The target is the Activator of Hsp90 ATPase homolog 1-like protein from Chitinophaga.

Target sequence: MSTPGKTTGHTASQGWEIGVRRTFALSPAAAWETLFSQPILGIWLDNEANIAFQKGDTYTTASGITVTVTSVTEVKVIRMKWQQKGQADTSTLQIRVIPAKDKTTISFHHEWLANGAERESMKTYWTHVLDAIGHTLKG

Starting minibinder: QLKLDKNGNLTEESLFILYKIAYKIVKEAKDSGLLKGYSQRSLNKAVNDAFDDIVDSYSDFSQSFDFVQKNKDKHDKMLKDL

Co-folded model of the target and the binder:
Amino acid sequence: MSTPGKTTGHTASQGWEIGVRRTFALSPAAAWETLFSQPILGIWLDNEANIAFQKGDTYTTASGITVTVTSVTEVKVIRMKWQQKGQADTSTLQIRVIPAKDKTTISFHHEWLANGAERESMKTYWTHVLDAIGHTLKG
Amino acid sequence: QLKLDKNGNLTEESLFILYKIAYKIVKEAKDSGLLKGYSQRSLNKAVNDAFDDIVDSYSDFSQSFDFVQKNKDKHDKMLKDL
């Protein structure tokens, strides 16, 4: 039986949130490089992205998504505000690379999404990025 | 009063102290009128953001996420009065 007063993926302390993760045969440094270089960077952010991913950096994609880096520890974790065009509210994206023996887990966690529909949309979005990473390693 | 464990990570007790500080900061801002127009979502997010910023100044900021995830029920109860 579900806990009274709770909806799956929605809490007062994290809002509408989703996490997806997958383990790859990459070092943590290689996983980080893959995430923040083309072609994977172009899949989750923009083919024309010109951002160094330093704290305070901001970038707006051609589709109107604005990201602002709020914290970064290279080859470990980055956190950024994620804002759709025309929306006053932001969500919070966290990307982690987590050592797992001789492999690395890449984890996307997205908090403070607007609603359950956006939660499901972003689950599909980040899963697609993980799929794309897997495909680049096969080729 | 803040303590680190043997691995250089903030203890759970220390993280909760920092969470209470983040809560107090947002509560005081709300009570003073600085957050006029904030929805409950925006107030709760402000607490989370303040907590993230505070933890980042002491330790690996991923600790804030792990702590909130582990302690959802406790924090949710606290936030309902905000």

All structures and binding effects described here are predicted by computation, and none has been measured.

The first design combines Asp52Ala and His75Leu. The binder's Asp52, in helix 2, forms a salt bridge with target Arg79, while His75, in helix 3, grazes target Ser13. The pair is predicted to bind much more tightly and becomes the working design. Both new side chains only brush those same partners, so the contacts explain neither the gain nor which mutation supplies it.

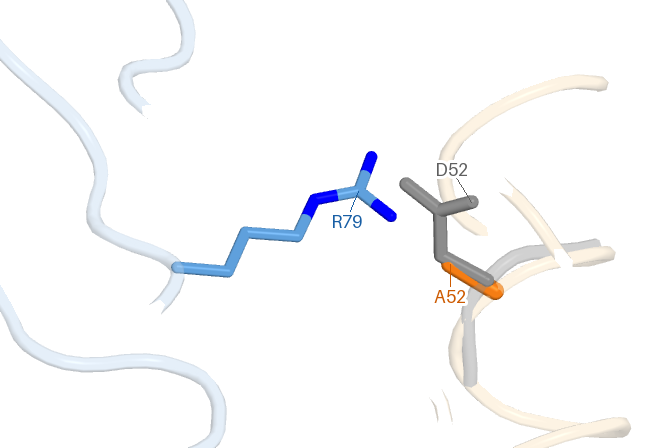
Asp52Ala beside target Arg79, with the old side chain in gray, the new one in orange and the target in blue. Here and below, any dashes link polar atoms that lie close in one sampled model; the text counts only contacts that most of the models share.

Asp76Leu changes a helix 3 residue that hydrogen-bonds to the backbone of target Ala12 and Ser13. Predicted binding is much weaker, and the mutation is dropped. The binder finds no reliable placement, probably because leucine cannot satisfy the loop's polar groups as a carboxylate does.

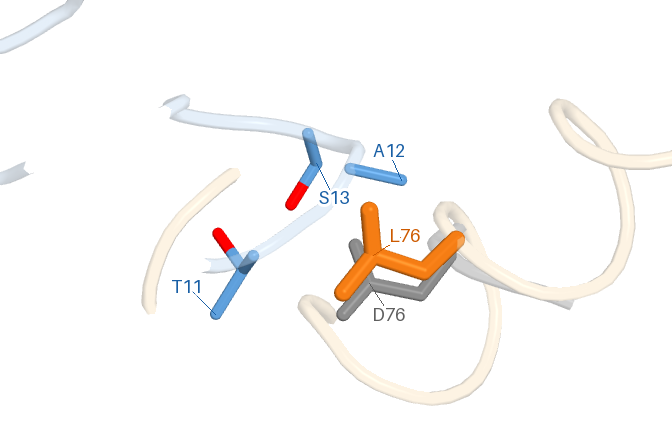
Asp76Leu, overlaid on the earlier pose, with target Thr11, Ala12 and Ser13.

Next come Arg41Thr and Asp66Asn. Arg41, in helix 2, pairs with target Asp89, lies against Trp112 and hydrogen-bonds to the backbone of Thr90 and Trp112; the binder's Asp66 pairs with target Arg96. This design is predicted to bind much more weakly and is set aside. Thr41 keeps only the Trp112 contact, and Asn66 hardly reaches Arg96. Either lost salt bridge, or the missing backbone bonds, could be responsible.

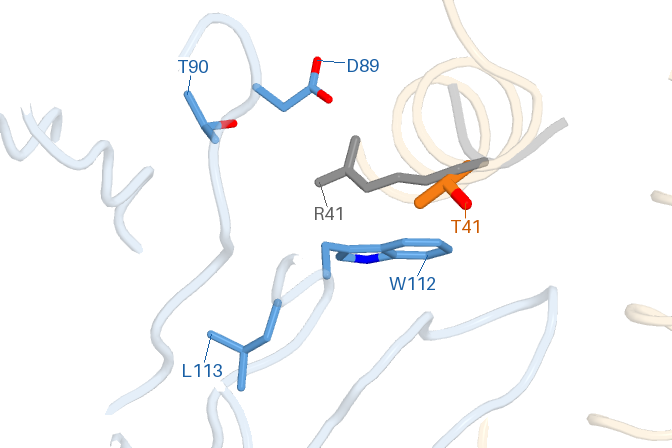
Arg41Thr with target Asp89, Thr90, Trp112 and Leu113.

Arg41Lys alters the same link to target Asp89, Thr90 and Trp112 while keeping the charge. It is predicted to bind more weakly, so arginine stays. Lysine still rests on Trp112 but makes neither the salt bridge nor the backbone bonds, suggesting that shape and hydrogen-bonding reach matter more here than charge alone.

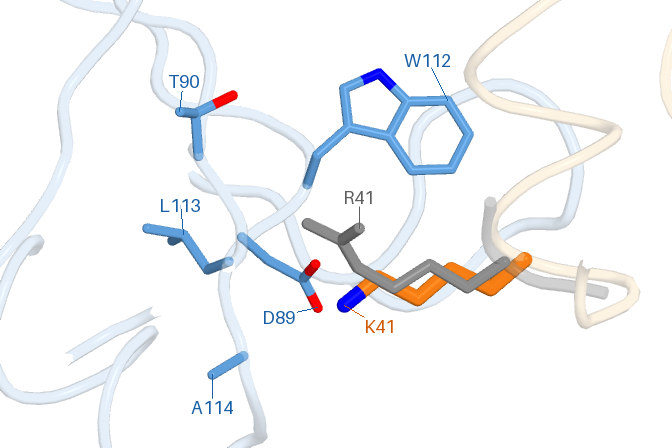
Arg41Lys with target Asp89, Thr90, Trp112, Leu113 and Ala114.

Lys45Glu and Asp60Phe replace a helix 2 lysine lying against target Trp112 and a loop aspartate paired with target Lys76. Much weaker binding is predicted, and neither is kept. No dependable pose emerges. Reversing the charge beside the tryptophan and removing a salt bridge are both plausible causes.

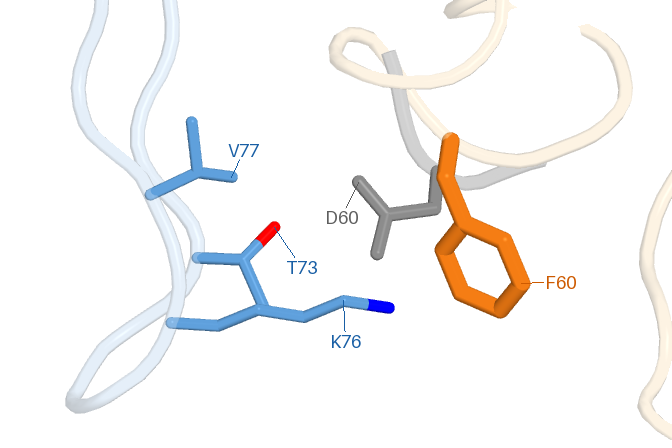
Asp60Phe, overlaid on the earlier pose, with target Thr73, Lys76 and Val77.

Arg41Thr is then paired with Asp49Ile. Arg41 holds target Asp89, Thr90 and Trp112, whereas the binder's Asp49 has no consistent partner on the target. The design is predicted to bind much more weakly and is discarded. Its placement is uncertain. Both designs containing Thr41 fare poorly, which casts suspicion on that mutation without clearing Ile49.

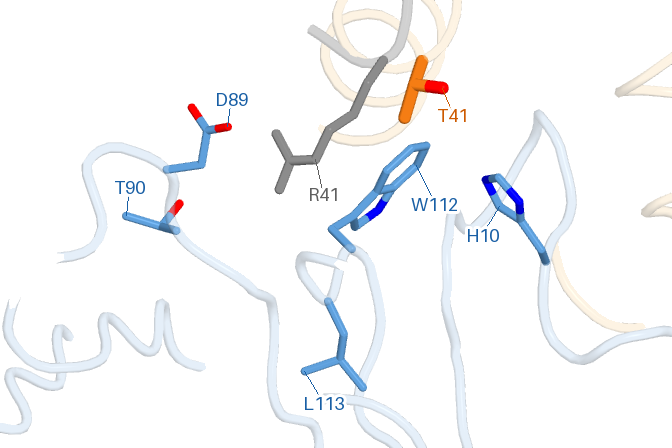
Arg41Thr, overlaid on the earlier pose, with target His10, Asp89, Thr90, Trp112 and Leu113.

Lys45Arg and Phe61Leu change the lysine on target Trp112 and a helix 3 ring covering target Ser71, Val72, Val77 and Arg79. The prediction is much weaker binding, leaving the working design unchanged. Arg45 gains hydrogen bonds to target Thr90 and Thr92 but approaches the like-charged Lys81, and Leu61 touches only Ser71. The binder's Arg41 also loses packing against target Asp89, and its Asp56 loses a bond to target Ser71. Repulsion and a shifted fit may both contribute.

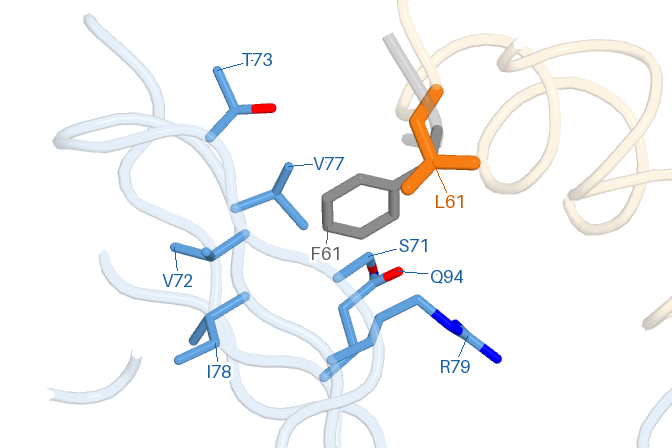
Phe61Leu with target Ser71, Val72, Thr73, Val77, Ile78, Arg79 and Gln94.

Asp56Asn neutralizes a helix 2 residue that pairs with target Lys55 and hydrogen-bonds to Ser71. It is predicted to bind more weakly and is not retained. Asparagine merely skims Ser71, and new packing between binder Gln69 and target Gln14 does not compensate. Since the two side chains are similar in size, the negative charge is probably what counts.

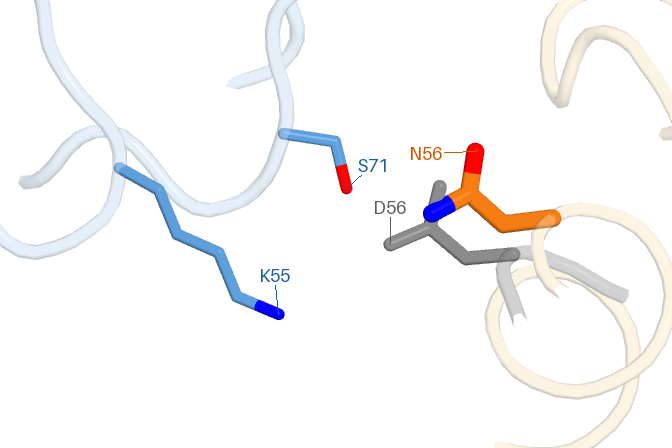
Asp56Asn with target Lys55 and Ser71.

The next design carries Asn48Gln, Lys72Gln and Asp76His. The original residues respectively lie against target Trp112, pair with Glu17 and grip the Ala12–Ser13 backbone. Together the mutations are predicted to bind much more weakly, and all are dropped. Gln48 makes only glancing contacts, Gln72 moves to target Thr11 and Gln14, and His76 touches Ala12 without hydrogen bonds. Binder Asp56 also releases target Ser71. Given the Asp76Leu result, losing that aspartate is a likely contributor.

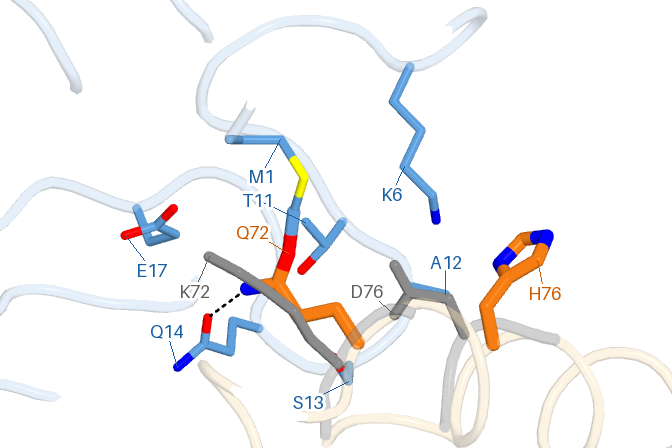
Lys72Gln and Asp76His with target Met1, Lys6, Thr11, Ala12, Ser13, Gln14 and Glu17.

Gln69Ala shortens a helix 3 side chain that hydrogen-bonds to target Gln14. Binding is predicted to be weaker, so glutamine remains. Alanine scarcely reaches Gln14, and the lost polar contact is the simplest explanation.

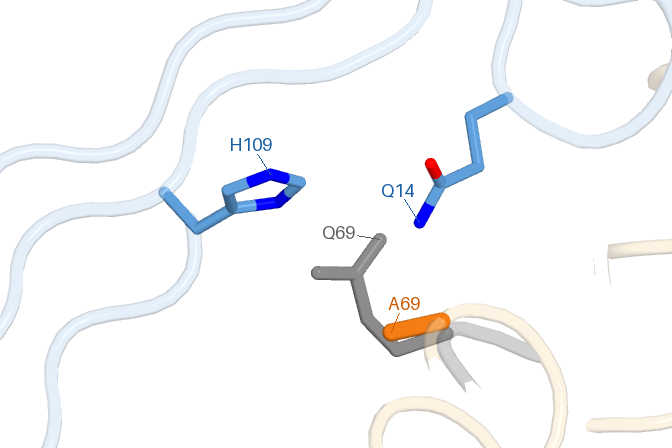
Gln69Ala with target Gln14 and His109.

Arg41Tyr, Ser42Arg and Lys72Val arrive together. Arg41 engages target Asp89, Thr90 and Trp112, Ser42 has no regular contact, and Lys72 pairs with target Glu17. The combination is predicted to bind more tightly and becomes the working design. Tyr41 settles against target Gly15, Trp16 and Trp112 and hydrogen-bonds to the backbone of Trp16 and Leu113. Arg42 takes over the Asp89 salt bridge, and Val72 meets target Thr11. Binder Asn48 gains a hydrogen bond to Trp112, while Gln69 loses its bond to Gln14. Dividing one arginine's work between two residues may be the advantage, though no mutation can be credited alone.

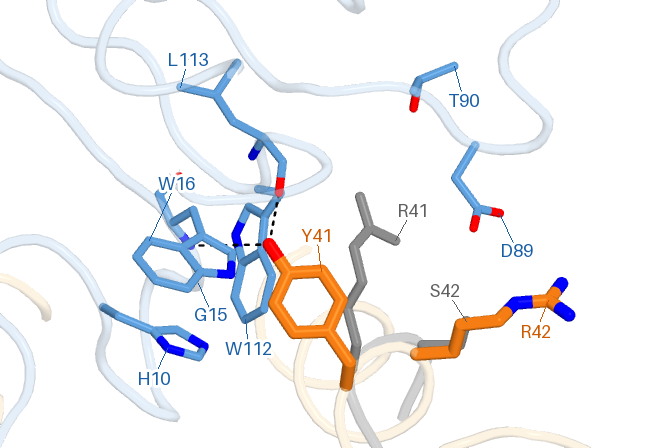
Arg41Tyr and Ser42Arg with target His10, Gly15, Trp16, Asp89, Thr90, Trp112 and Leu113.

Asp56Phe and Leu79Met replace the aspartate linked to target Lys55 and Ser71 and a helix 3 leucine resting on target Ala12 and Ser13. This pair is predicted to bind more weakly and is left behind. Phe56 leans on Ser71 with no polar bonds, and Met79 keeps only Ala12. The result fits a preference for an acid at 56, although methionine may share the cost.

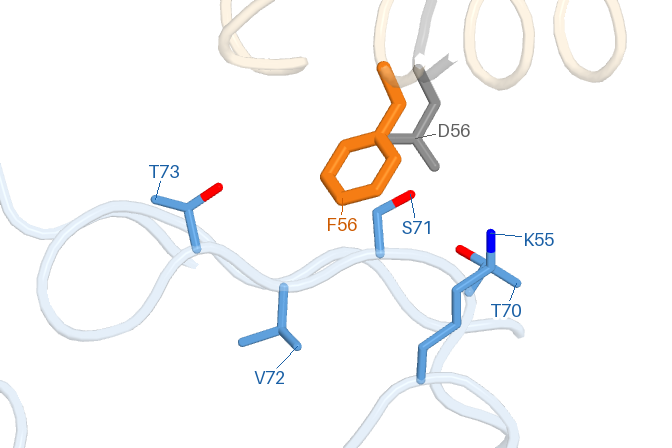
Asp56Phe with target Lys55, Thr70, Ser71, Val72 and Thr73.

Arg42Ala, Asp56Gly and Leu75Glu change the partner of target Asp89, the partner of Lys55 and Ser71, and a residue at the fringe of Ser13. Much weaker binding is predicted, and the working design stands. Ala42 and Gly56 lose touch with the target, Glu75 stays peripheral, and binder Asn48 switches its hydrogen bond from target Trp112 to Arg79. Removing both salt bridges probably hurts, and glycine may also loosen helix 2.

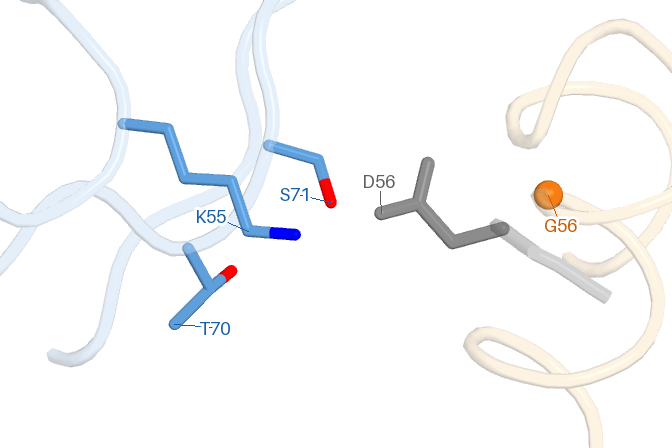
Asp56Gly with target Lys55, Thr70 and Ser71.

Tyr41Leu exchanges the ring that contacts target Gly15, Trp16, Trp112 and Leu113 for an aliphatic side chain. It is predicted to bind more weakly, so tyrosine stays. Leucine, like lysine and threonine before it, retains only Trp112. The position appears to reward a large side chain that also hydrogen-bonds to the target's backbone.

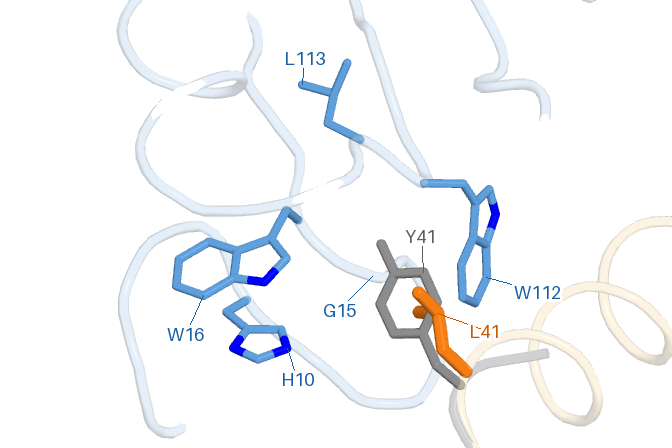
Tyr41Leu with target His10, Gly15, Trp16, Trp112 and Leu113.

Phe61Ala removes the ring spread over target Ser71, Val72, Val77, Ile78 and Arg79. The design is predicted to bind much more tightly and becomes the working design. Ala61 still touches Val77 and Arg79, while binder Asp56 leaves target Lys55 and Ser71 to pair with Arg79. The small side chain may make room for this salt bridge, which does not appear in the design with the bulkier Leu61.

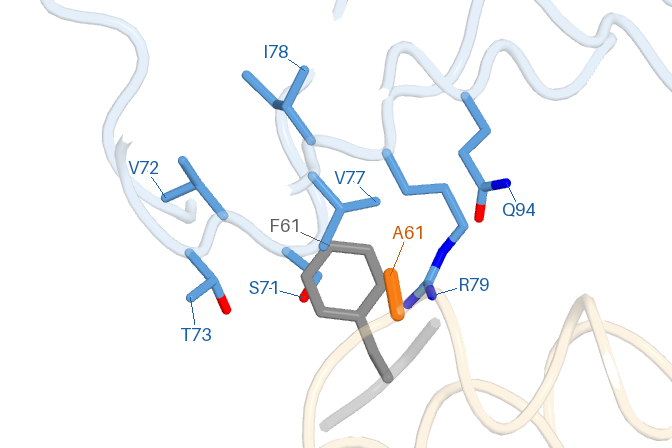
Phe61Ala with target Ser71, Val72, Thr73, Val77, Ile78, Arg79 and Gln94.

Lys45Arg, now on its own, changes a residue that hydrogen-bonds to target Thr90 and lies against Trp112. Predicted binding is weaker, and lysine is kept. Arginine adds contacts with target Ser91 and Thr92, and binder Asp60 meets target Thr73, but Asp56 gives up Arg79 and returns to Ser71. The local gains seem to come at the price of a better fit elsewhere.

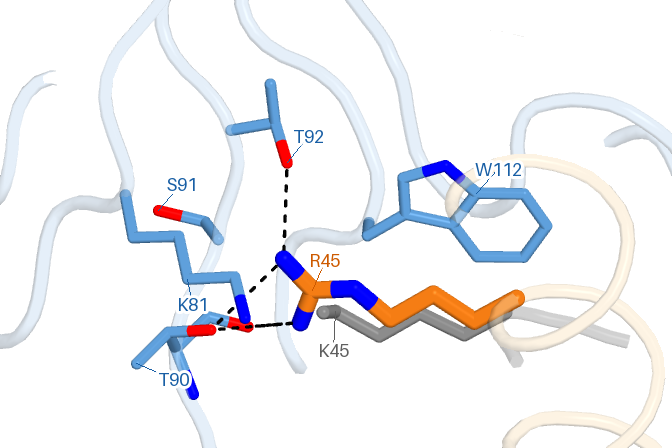
Lys45Arg with target Lys81, Thr90, Ser91, Thr92 and Trp112.

The best design overall carries Arg41Tyr, Ser42Arg, Asp52Ala, Phe61Ala, Lys72Val and His75Leu. It has a confidently modelled interface and is predicted to bind much more tightly than the starting minibinder.

Final sequence: QLKLDKNGNLTEESLFILYKIAYKIVKEAKDSGLLKGYSQYRLNKAVNDAFADIVDSYSDASQSFDFVQKNVDKLDKMLKDL

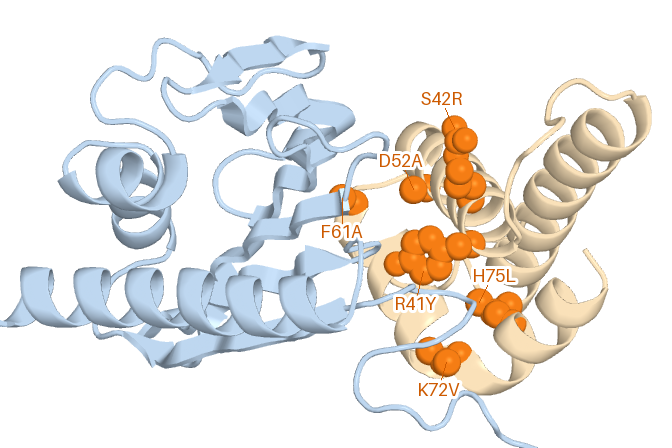
The final complex, with the target in pale blue, the binder in pale orange and side chains that differ from the start as orange spheres.

The predictions favor a binder whose helix 2 surrounds target Trp112, with a large hydrogen-bonding residue such as tyrosine at 41, lysine at 45, and Asn44 and Asn48 alongside. They favor Arg42 facing target Asp89, and an acid at 56 with a small residue at 61 beside target Arg79. On helix 3, Asp76 anchors the target's Ala12–Ser13 backbone, flanked by nonpolar contacts from Val68, Val72 and Leu79. The salt bridges from Asp60 to target Lys76 and Asp66 to target Arg96 look worth keeping, although neither is tested alone; Phe65, against target His109 and Glu111, is never varied. The predictions disfavor lysine, leucine or threonine at 41, arginine at 45, bulk at 61, alanine at 69, and removing the carboxylate at 56 or 76.